Target, a MarR-family DNA-binding transcriptional regulator from Paraburkholderia: MFDHCLYFNSAALARLVEREWTAVYAPFGLTPAQGFVLRVVLAKPGCLASDVAQTLGIARPTATRLVDGLCDKGLLERRQGDADGREWGLFPTADGAALDGPINGASADIARRLRAQVGPDLFESTVTGMRKIRKGLA

Starting binder, an antibody Fv: VH: EVQLQQSGVELVRAGSSVKMSCKASGYTFTDYDMNWVKQRPGQGLEWIGYNNPKKGKTAYNEKFKGKTTLTVDKSSSTAYMQLRSLTSEDSAVYFCARAFLRTGPFLFGYWGQGTTLTVSS VL: DIQMTQIPSSLSASLGDRVSISCRASQDVYRFLNWYQQKPDGTIKLLIYFAAFLASGVPSRFSGSGSGTDYSLTISNLEQEDIATYFCQQSLNDPATFGGGTKLEIK

Predicted structure:
């Protein structure tokens, strides 16, 4: 019925993809949102919550709540910034660092399965198109 | 250093109960789930269940419900497992195993030395 | 419950050898597959988690691989201290389940 509607199709696809990442992040005790925040900090130790928000395209208060949750789970910690002092630098704990390989690997595995399931050309053109639209709408 | 020190060898009669302990040190006891694992000779390892010391949540392998009770004493950082109505099938080595992560119980990062239970007729 | 099958059940090899132990799950475990070492004195430690990542302090001669239902543990340049029984274990689903074990001896 709504095959031409960008909103309908993007929301429907997001729900399908969310189920996949939820299933493989659950054994780590993580939601997909928390998993991606952790991945940002693992890639850029010392980054700010505002950097996380910018990277993930989410609101600053949302990033802060997700970081709080990861700190409560013992995967991230805050350290006082050396230059600014207004925002805390975000660092992985030892437990968080031990998840670097596993959570990146889990995401890569699901992406490979989806790519094989829908075909490489469709998968790659869709991701590229979605990225371009997202950038144009920002 | 994470250490799990288990109680000593138990020799008990069939039909009775036993309670064994696992004293934890080197970490904040309430931050991690404590698992229990059974090993019978030649039968490998079986997961029994875990206790979450912070929230008091306990989960059991269905196979061991009714047989086992898992408890903790936060003040002494000690986990306990009680086995009731003992039979010869309960003769085994029992391990406590702390979860590797705070966020999930099933990756067994640290193990106690095991407690040997022998059930006599 | 997810059943885990290990092959072989026992293995005899020489110092310096390269050996591999197979672990098959009854369904896809999405690399939530861990390996444990039980020494002859009965003590157990984590060797490998998430199929391929070494636990702290584990020698690099240990490695893990696999995906889907088929996984393996490889020990290269076998040493005397590697005499042990090795267990795979899936951590995807409750209840956690283990393979039957592989007893490694050095002749």
């Amino acid at each position: 019925m709504f095959d031409h509607c960008l909103y309908f199709n993007s929301a429907a696809l997001a729900r399908l993809v969310e189920r996949e990442w939820t299933a493989v992040y659950a054994p780590f005790g993580l939601t997909p949102a928390q998993g991606f925040v952790l991945r940002v900090v693992l890639a850029k130790p010392g980054c700010l919550a505002s950097d996380v928000a910018q990277t993930l395209g989410i609101a600053r208060p949302t990033a802060t709540r997700l970081v709080d949750g990861l700190c409560d789970k013992g995967l991230l910690e805050r350290r006082q910034g050396d230059a600014d002092g207004r925002e805390w630098g975000l660092f992985p704990t030892a437990d968080g660092a031990a998840l670097d390989g596993p959570i990146n690997g889990a995401s890569a595995d699901i992406a490979r399965r989806l790519r094989a399931q829908v075909g490489p050309d469709l998968f790659e053109s869709t991701v590229t198109g979605m990225r371009k639209i997202r950038k144009g709408l920002a | 250093e994470v250490q799990l020190q288990q109680s000593g060898v138990e020799l008990v009669r069939a039909g009775s109960s036993v309670k064994m302990s696992c004293k934890a040190s080197g970490y904040t006891f309430t931050d991690y789930d404590m698992n229990w694992v059974k090993q019978r000779p030649g039968q490998g390892l079986e997961w029994i269940g875990y206790n979450n010391p912070k929230k008091g949540k306990t989960a059991y392998n269905e196979k061991f419900k009714g047989k086992t009770t898992l408890t903790v004493d936060k003040s002494s950082s000690t986990a306990y497992m009680q086995l009731r109505s003992l039979t010869s099938e309960d003769s085994a080595v029992y391990f406590c195993a702390r979860a590797f992560l705070r966020t999930g119980p099933f990756l067994f990062g640290y193990w106690g030395q095991g407690t040997t239970l022998t059930v006599s007729s | 419950d997810i059943q885990m099958t290990q092959i072989p059940s026992s293995l005899s090899a020489s110092l310096g050898d390269r050996v591999s132990i197979s672990c098959r799950a009854s369904q896809d475990v999405y690399r939530f597959l861990n390996w444990y070492q039980q020494k002859p004195d009965g003590t157990i430690k984590l060797l490998i988690y998430f199929a391929a990542f070494l636990a702290s302090g584990v020698p690099s001669r240990f490695s893990g691989s696999g995906s889907g239902t088929d996984y393996s543990l490889t020990i290269s340049n076998l040493e005397q201290e590697d005499i042990a029984t090795y267990f795979c274990q899936q951590s995807l689903n409750d209840p956690a389940t283990f393979g039957g074990g592989t007893k490694l001896e050095i002749k």

The site is mostly helical. It takes in target A23, V24, P27, F28 and loop residue G29, along with K73 and a stretch from D95 to R113 that mixes small, nonpolar and charged side chains. Antibody numbering is sequential along each chain. All structures and outcomes here come from a structural model, so the effects are plausible predictions that no measurement has checked. Each candidate is compared with the reference, the best design so far, beginning with the starting Fv.

Light-chain F32L, in CDR-L1, is predicted to be strongly damaging. The phenylalanine lies against target V24, P27 and F28, and leucine no longer reaches V24. Light-chain Y30 also loses V24, and light-chain F50 loses target G105 and A106. The broad ring probably helps seat its neighbours on this nonpolar patch.

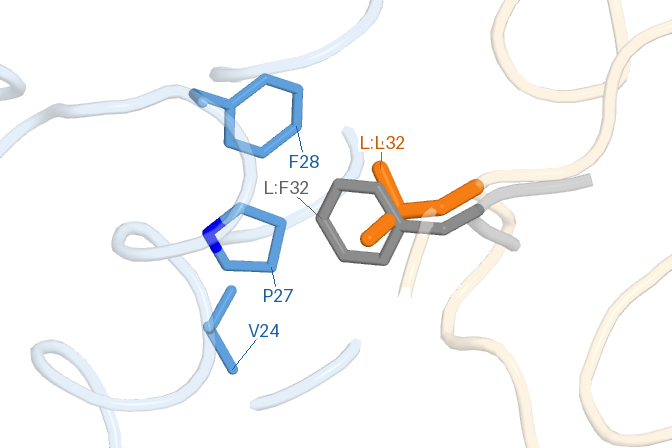
Light-chain F32L beside target V24, P27 and F28, with the old side chain gray, the new one orange and target residues blue. Only one of the repeated predictions is pictured each time, with dashes for its possible hydrogen bonds; the description keeps to bonds found in a majority of the models.

In CDR-L2, light-chain F50V is predicted to be tolerated. Valine keeps target P102 but gives up F28, G105 and A106. Those contacts seem dispensable when the replacement is compact. With no gain, the reference keeps its phenylalanine.

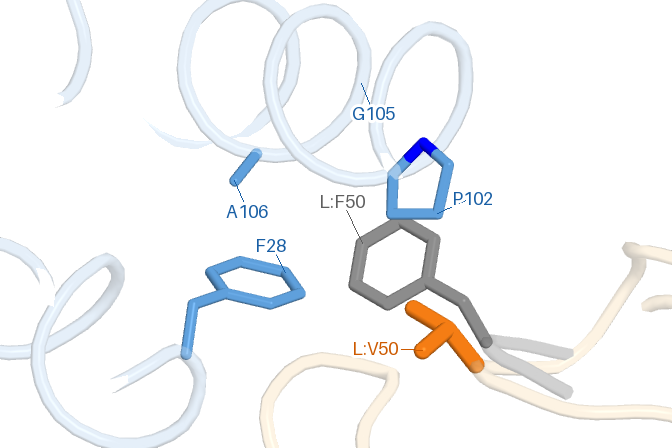
Light-chain F50V with target F28, P102, G105 and A106.

Light-chain F32Y is predicted to be damaging. Tyrosine retains target P27 and F28 and hydrogen-bonds to the backbone of V24, but both it and light-chain Y30 lose their packing against V24. The new bond apparently does not make up for the poorer nonpolar fit.

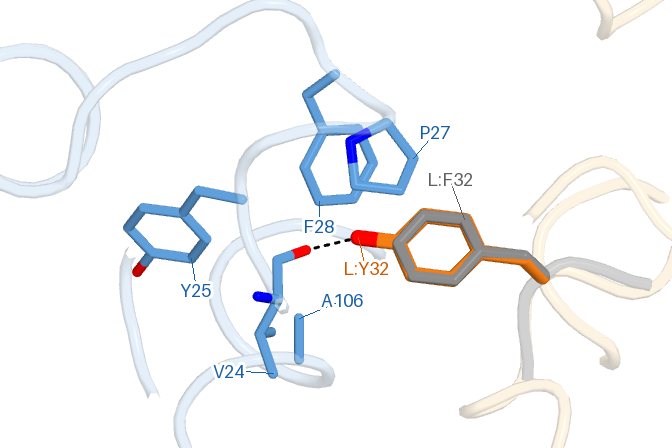
Light-chain F32Y near target V24, Y25, P27, F28 and A106.

The swap light-chain F32M is also predicted to be damaging. Methionine holds only target P27, while light-chain Y30 loses target V24 and R113, and heavy-chain T103 loses target G29. Every replacement tried here costs the packing against V24, which suggests that phenylalanine's shape matters as well as its hydrophobicity.

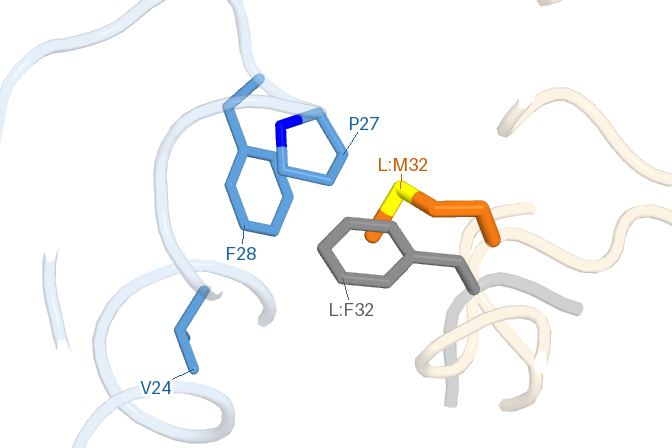
Light-chain F32M alongside target V24, P27 and F28.

For light-chain F50L, the prediction is strongly damaging. The model cannot place this candidate reliably, so there are no trustworthy contacts to compare with the ring's hold on target F28, P102, G105 and A106. Why leucine fares so much worse than valine remains unexplained.

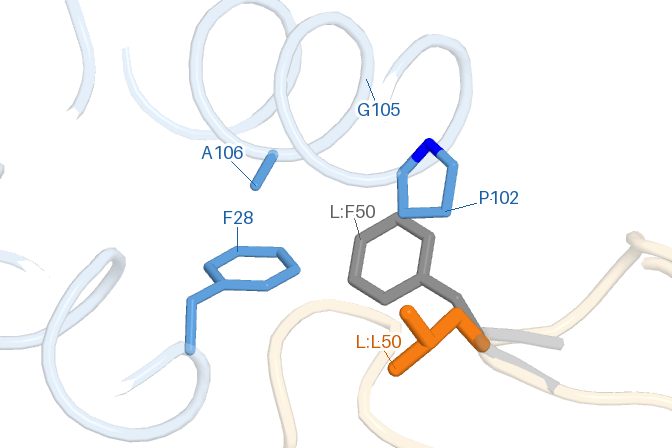
Light-chain F50L shown with target F28, P102, G105 and A106.

Light-chain D28W, in CDR-L1, is predicted to be advantageous. The aspartate's salt bridge to target R113 gives way to an indole resting against D109 and R113. Light-chain Y30 gains target D109, and heavy-chain R102 forms a salt bridge with target D95. In exchange, heavy-chain Y32, F100 and R102 lose target D95, A98 and G74, respectively. A broad ring can cover the flat face and aliphatic stem of an arginine, which may be worth more than an exposed ion pair, though the shifts elsewhere could also contribute. This candidate becomes the reference.

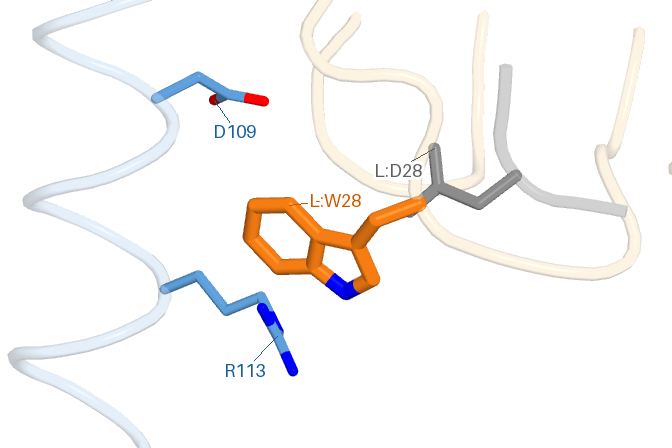
Light-chain D28W next to target D109 and R113.

Heavy-chain T103R, in CDR-H3, is predicted to be severely damaging. Threonine hydrogen-bonds to the backbone of target F28 and leans against K73. Arginine touches G29 and K73, but drops the hydrogen bond and brings a positive charge close to the lysine. The lost bond and the repulsion are both likely costs.

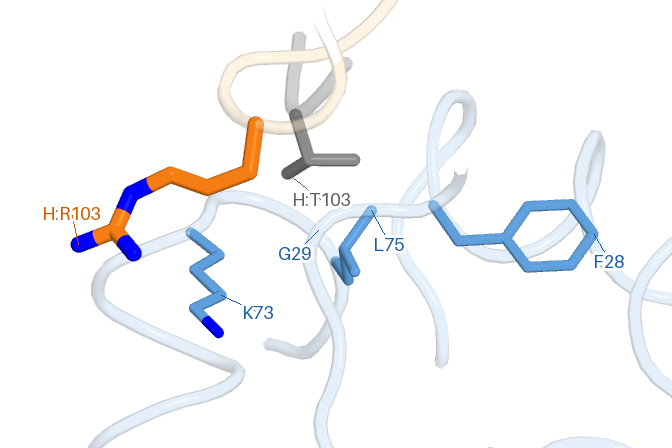
Heavy-chain T103R among target F28, G29, K73 and L75.

A large predicted penalty makes light-chain Y30K, in CDR-L1, a damaging swap. Tyrosine spans target V24, D109, I110 and R113, and hydrogen-bonds to R113. Lysine keeps none of this and sets its own positive charge near that arginine. Light-chain W28 also loses target D109, and light-chain F32 loses V24. Some heavy-chain contacts return, evidently too little to replace a ring that ties both sides of the site together.

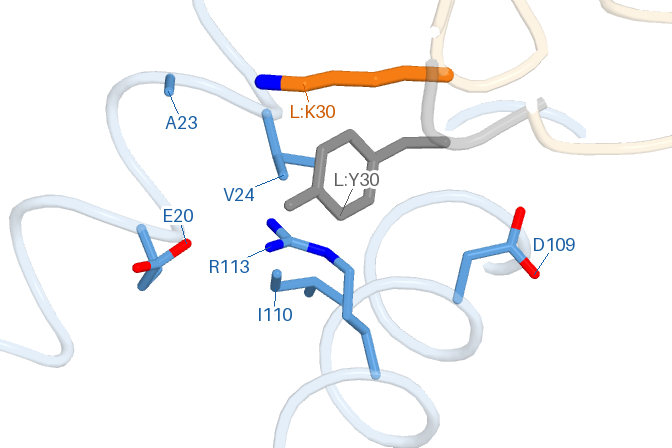
Light-chain Y30K with target E20, A23, V24, D109, I110 and R113.

Light-chain F50Y is predicted to be highly damaging. In the current reference, the phenylalanine meets target F28 and P102. Tyrosine adds G105 and A106 and hydrogen-bonds to the backbone of P102 and A106. However, light-chain Y30 and G68 lose target D109, and light-chain F32 loses A106. The hydroxyl may be accommodated at its neighbours' expense. Taken with the valine result, this suggests that contact at this position alone is a poor guide to the outcome.

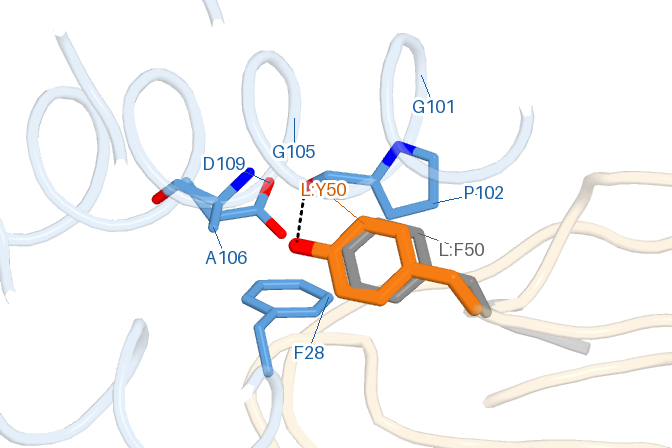
Light-chain F50Y against target F28, G101, P102, G105, A106 and D109.

In CDR-L3, light-chain L92G is predicted to be strongly damaging. Leucine only grazes target A23, V24 and P27, and glycine keeps a faint touch on P27. Heavy-chain R102 also loses its packing against target D95. Such small changes hardly explain the penalty, although glycine might leave the loop too flexible.

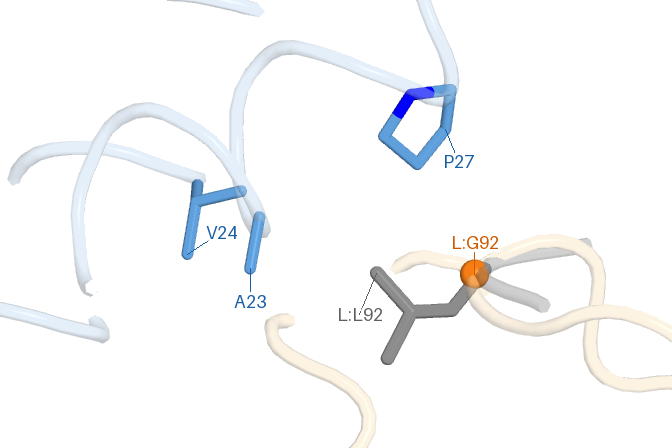
Light-chain L92G near target A23, V24 and P27.

Heavy-chain Y32F, in CDR-H1, is predicted to be tolerated. Since light-chain D28W, this tyrosine has only brushed target D95, and phenylalanine makes no consistent contact. The hydroxyl appears to add little, and the reference is unchanged.

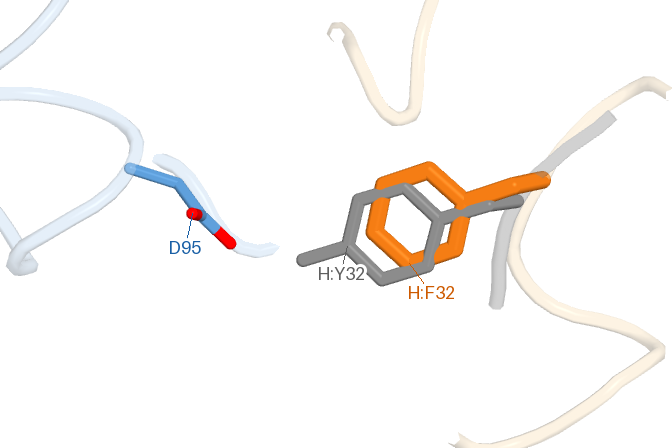
Heavy-chain Y32F beside target D95.

The framework swap light-chain Y49F is likewise predicted to be tolerated. The tyrosine hydrogen-bonds to the backbone of target A98 in the starting design, but in the reference it just skims P102. Phenylalanine has no lasting contact, so there is probably little to lose. The swap is not kept.

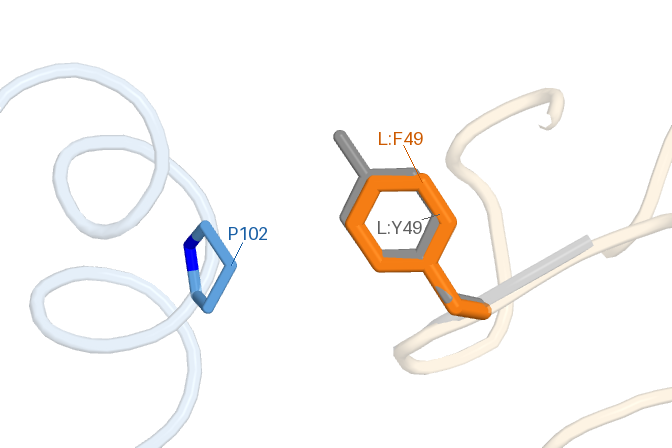
Light-chain Y49F beside target P102.

Heavy-chain L101V, in CDR-H3, is predicted to be very damaging. Leucine rests against target L99, whereas the shorter valine meets D95. Heavy-chain Y32 and F100 regain target D95 and A98, but heavy-chain R102 loses its salt bridge to D95, and light-chain W28 loses target D109. Leucine's reach may be what positions this loop on the target.

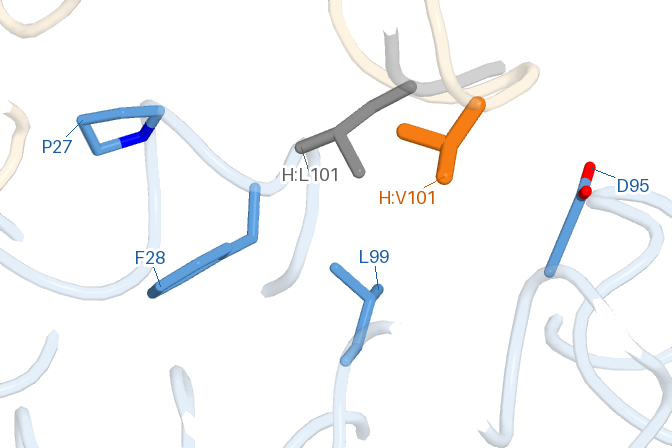
Heavy-chain L101V with target P27, F28, D95 and L99.

Light-chain Y49R is predicted to be advantageous. Where the tyrosine has only a marginal contact with target P102, arginine hydrogen-bonds to the backbone of A98. Light-chain R31 also gains a salt bridge with target D109, while heavy-chain R102 loses packing against target D95 but keeps its salt bridge. A long, flexible donor plausibly reaches a carbonyl that tyrosine no longer engages and phenylalanine cannot bond to. This swap is carried forward.

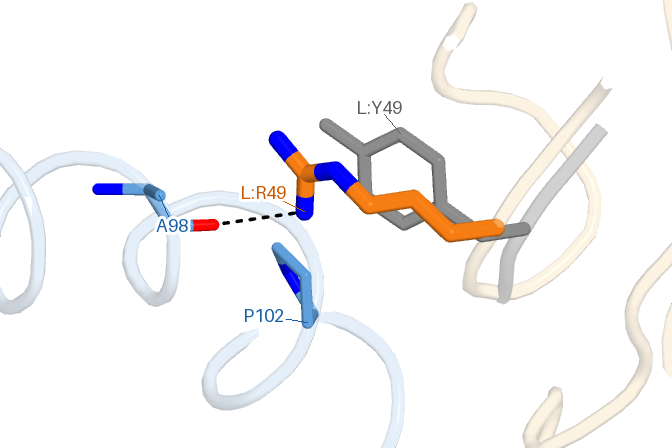
Light-chain Y49R with target A98 and P102.

The best design overall is light-chain D28W/Y49R, which has a confidently modelled interface and is predicted to improve on the start: VH: EVQLQQSGVELVRAGSSVKMSCKASGYTFTDYDMNWVKQRPGQGLEWIGYNNPKKGKTAYNEKFKGKTTLTVDKSSSTAYMQLRSLTSEDSAVYFCARAFLRTGPFLFGYWGQGTTLTVSS VL: DIQMTQIPSSLSASLGDRVSISCRASQWVYRFLNWYQQKPDGTIKLLIRFAAFLASGVPSRFSGSGSGTDYSLTISNLEQEDIATYFCQQSLNDPATFGGGTKLEIK

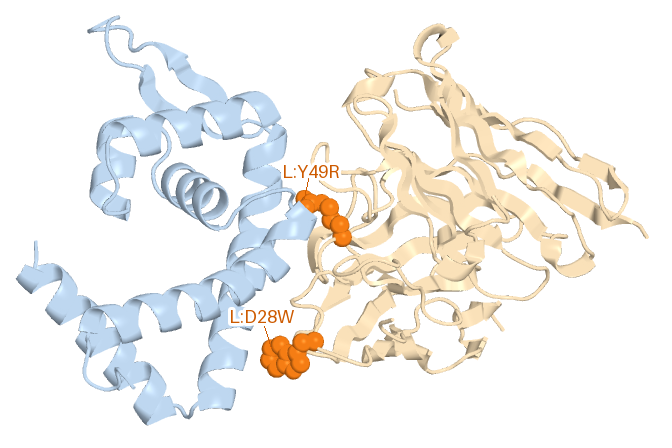
The whole final complex, with the target pale blue, the binder pale orange and side chains that differ from the start as orange spheres.

For this target, the predictions favor an aromatic light-chain surface: phenylalanine at 32 over target V24, P27 and F28, tyrosine at 30 across target V24, I110 and R113, and tryptophan at 28 against target D109 and R113. Light-chain 50 accepts phenylalanine or, in the starting background, valine at target P102.

Around that surface, the predictions favor hydrogen bonds to the target backbone, from light-chain R49 to A98 and from heavy-chain T103 to F28. Salt bridges from light-chain R31 to target D109 and from heavy-chain R102 to target D95 accompany them, though neither is tested by a swap of its own. Leucine is preferred to the smaller residues tried at heavy-chain 101 and light-chain 92, while heavy-chain 32 can do without its hydroxyl.

The predictions argue against a positive charge at heavy-chain 103 or light-chain 30, where it meets target K73 or R113. They also disfavor leucine or methionine at light-chain 32, leucine at light-chain 50, and tyrosine at either, where new hydrogen bonds come with lost contacts nearby.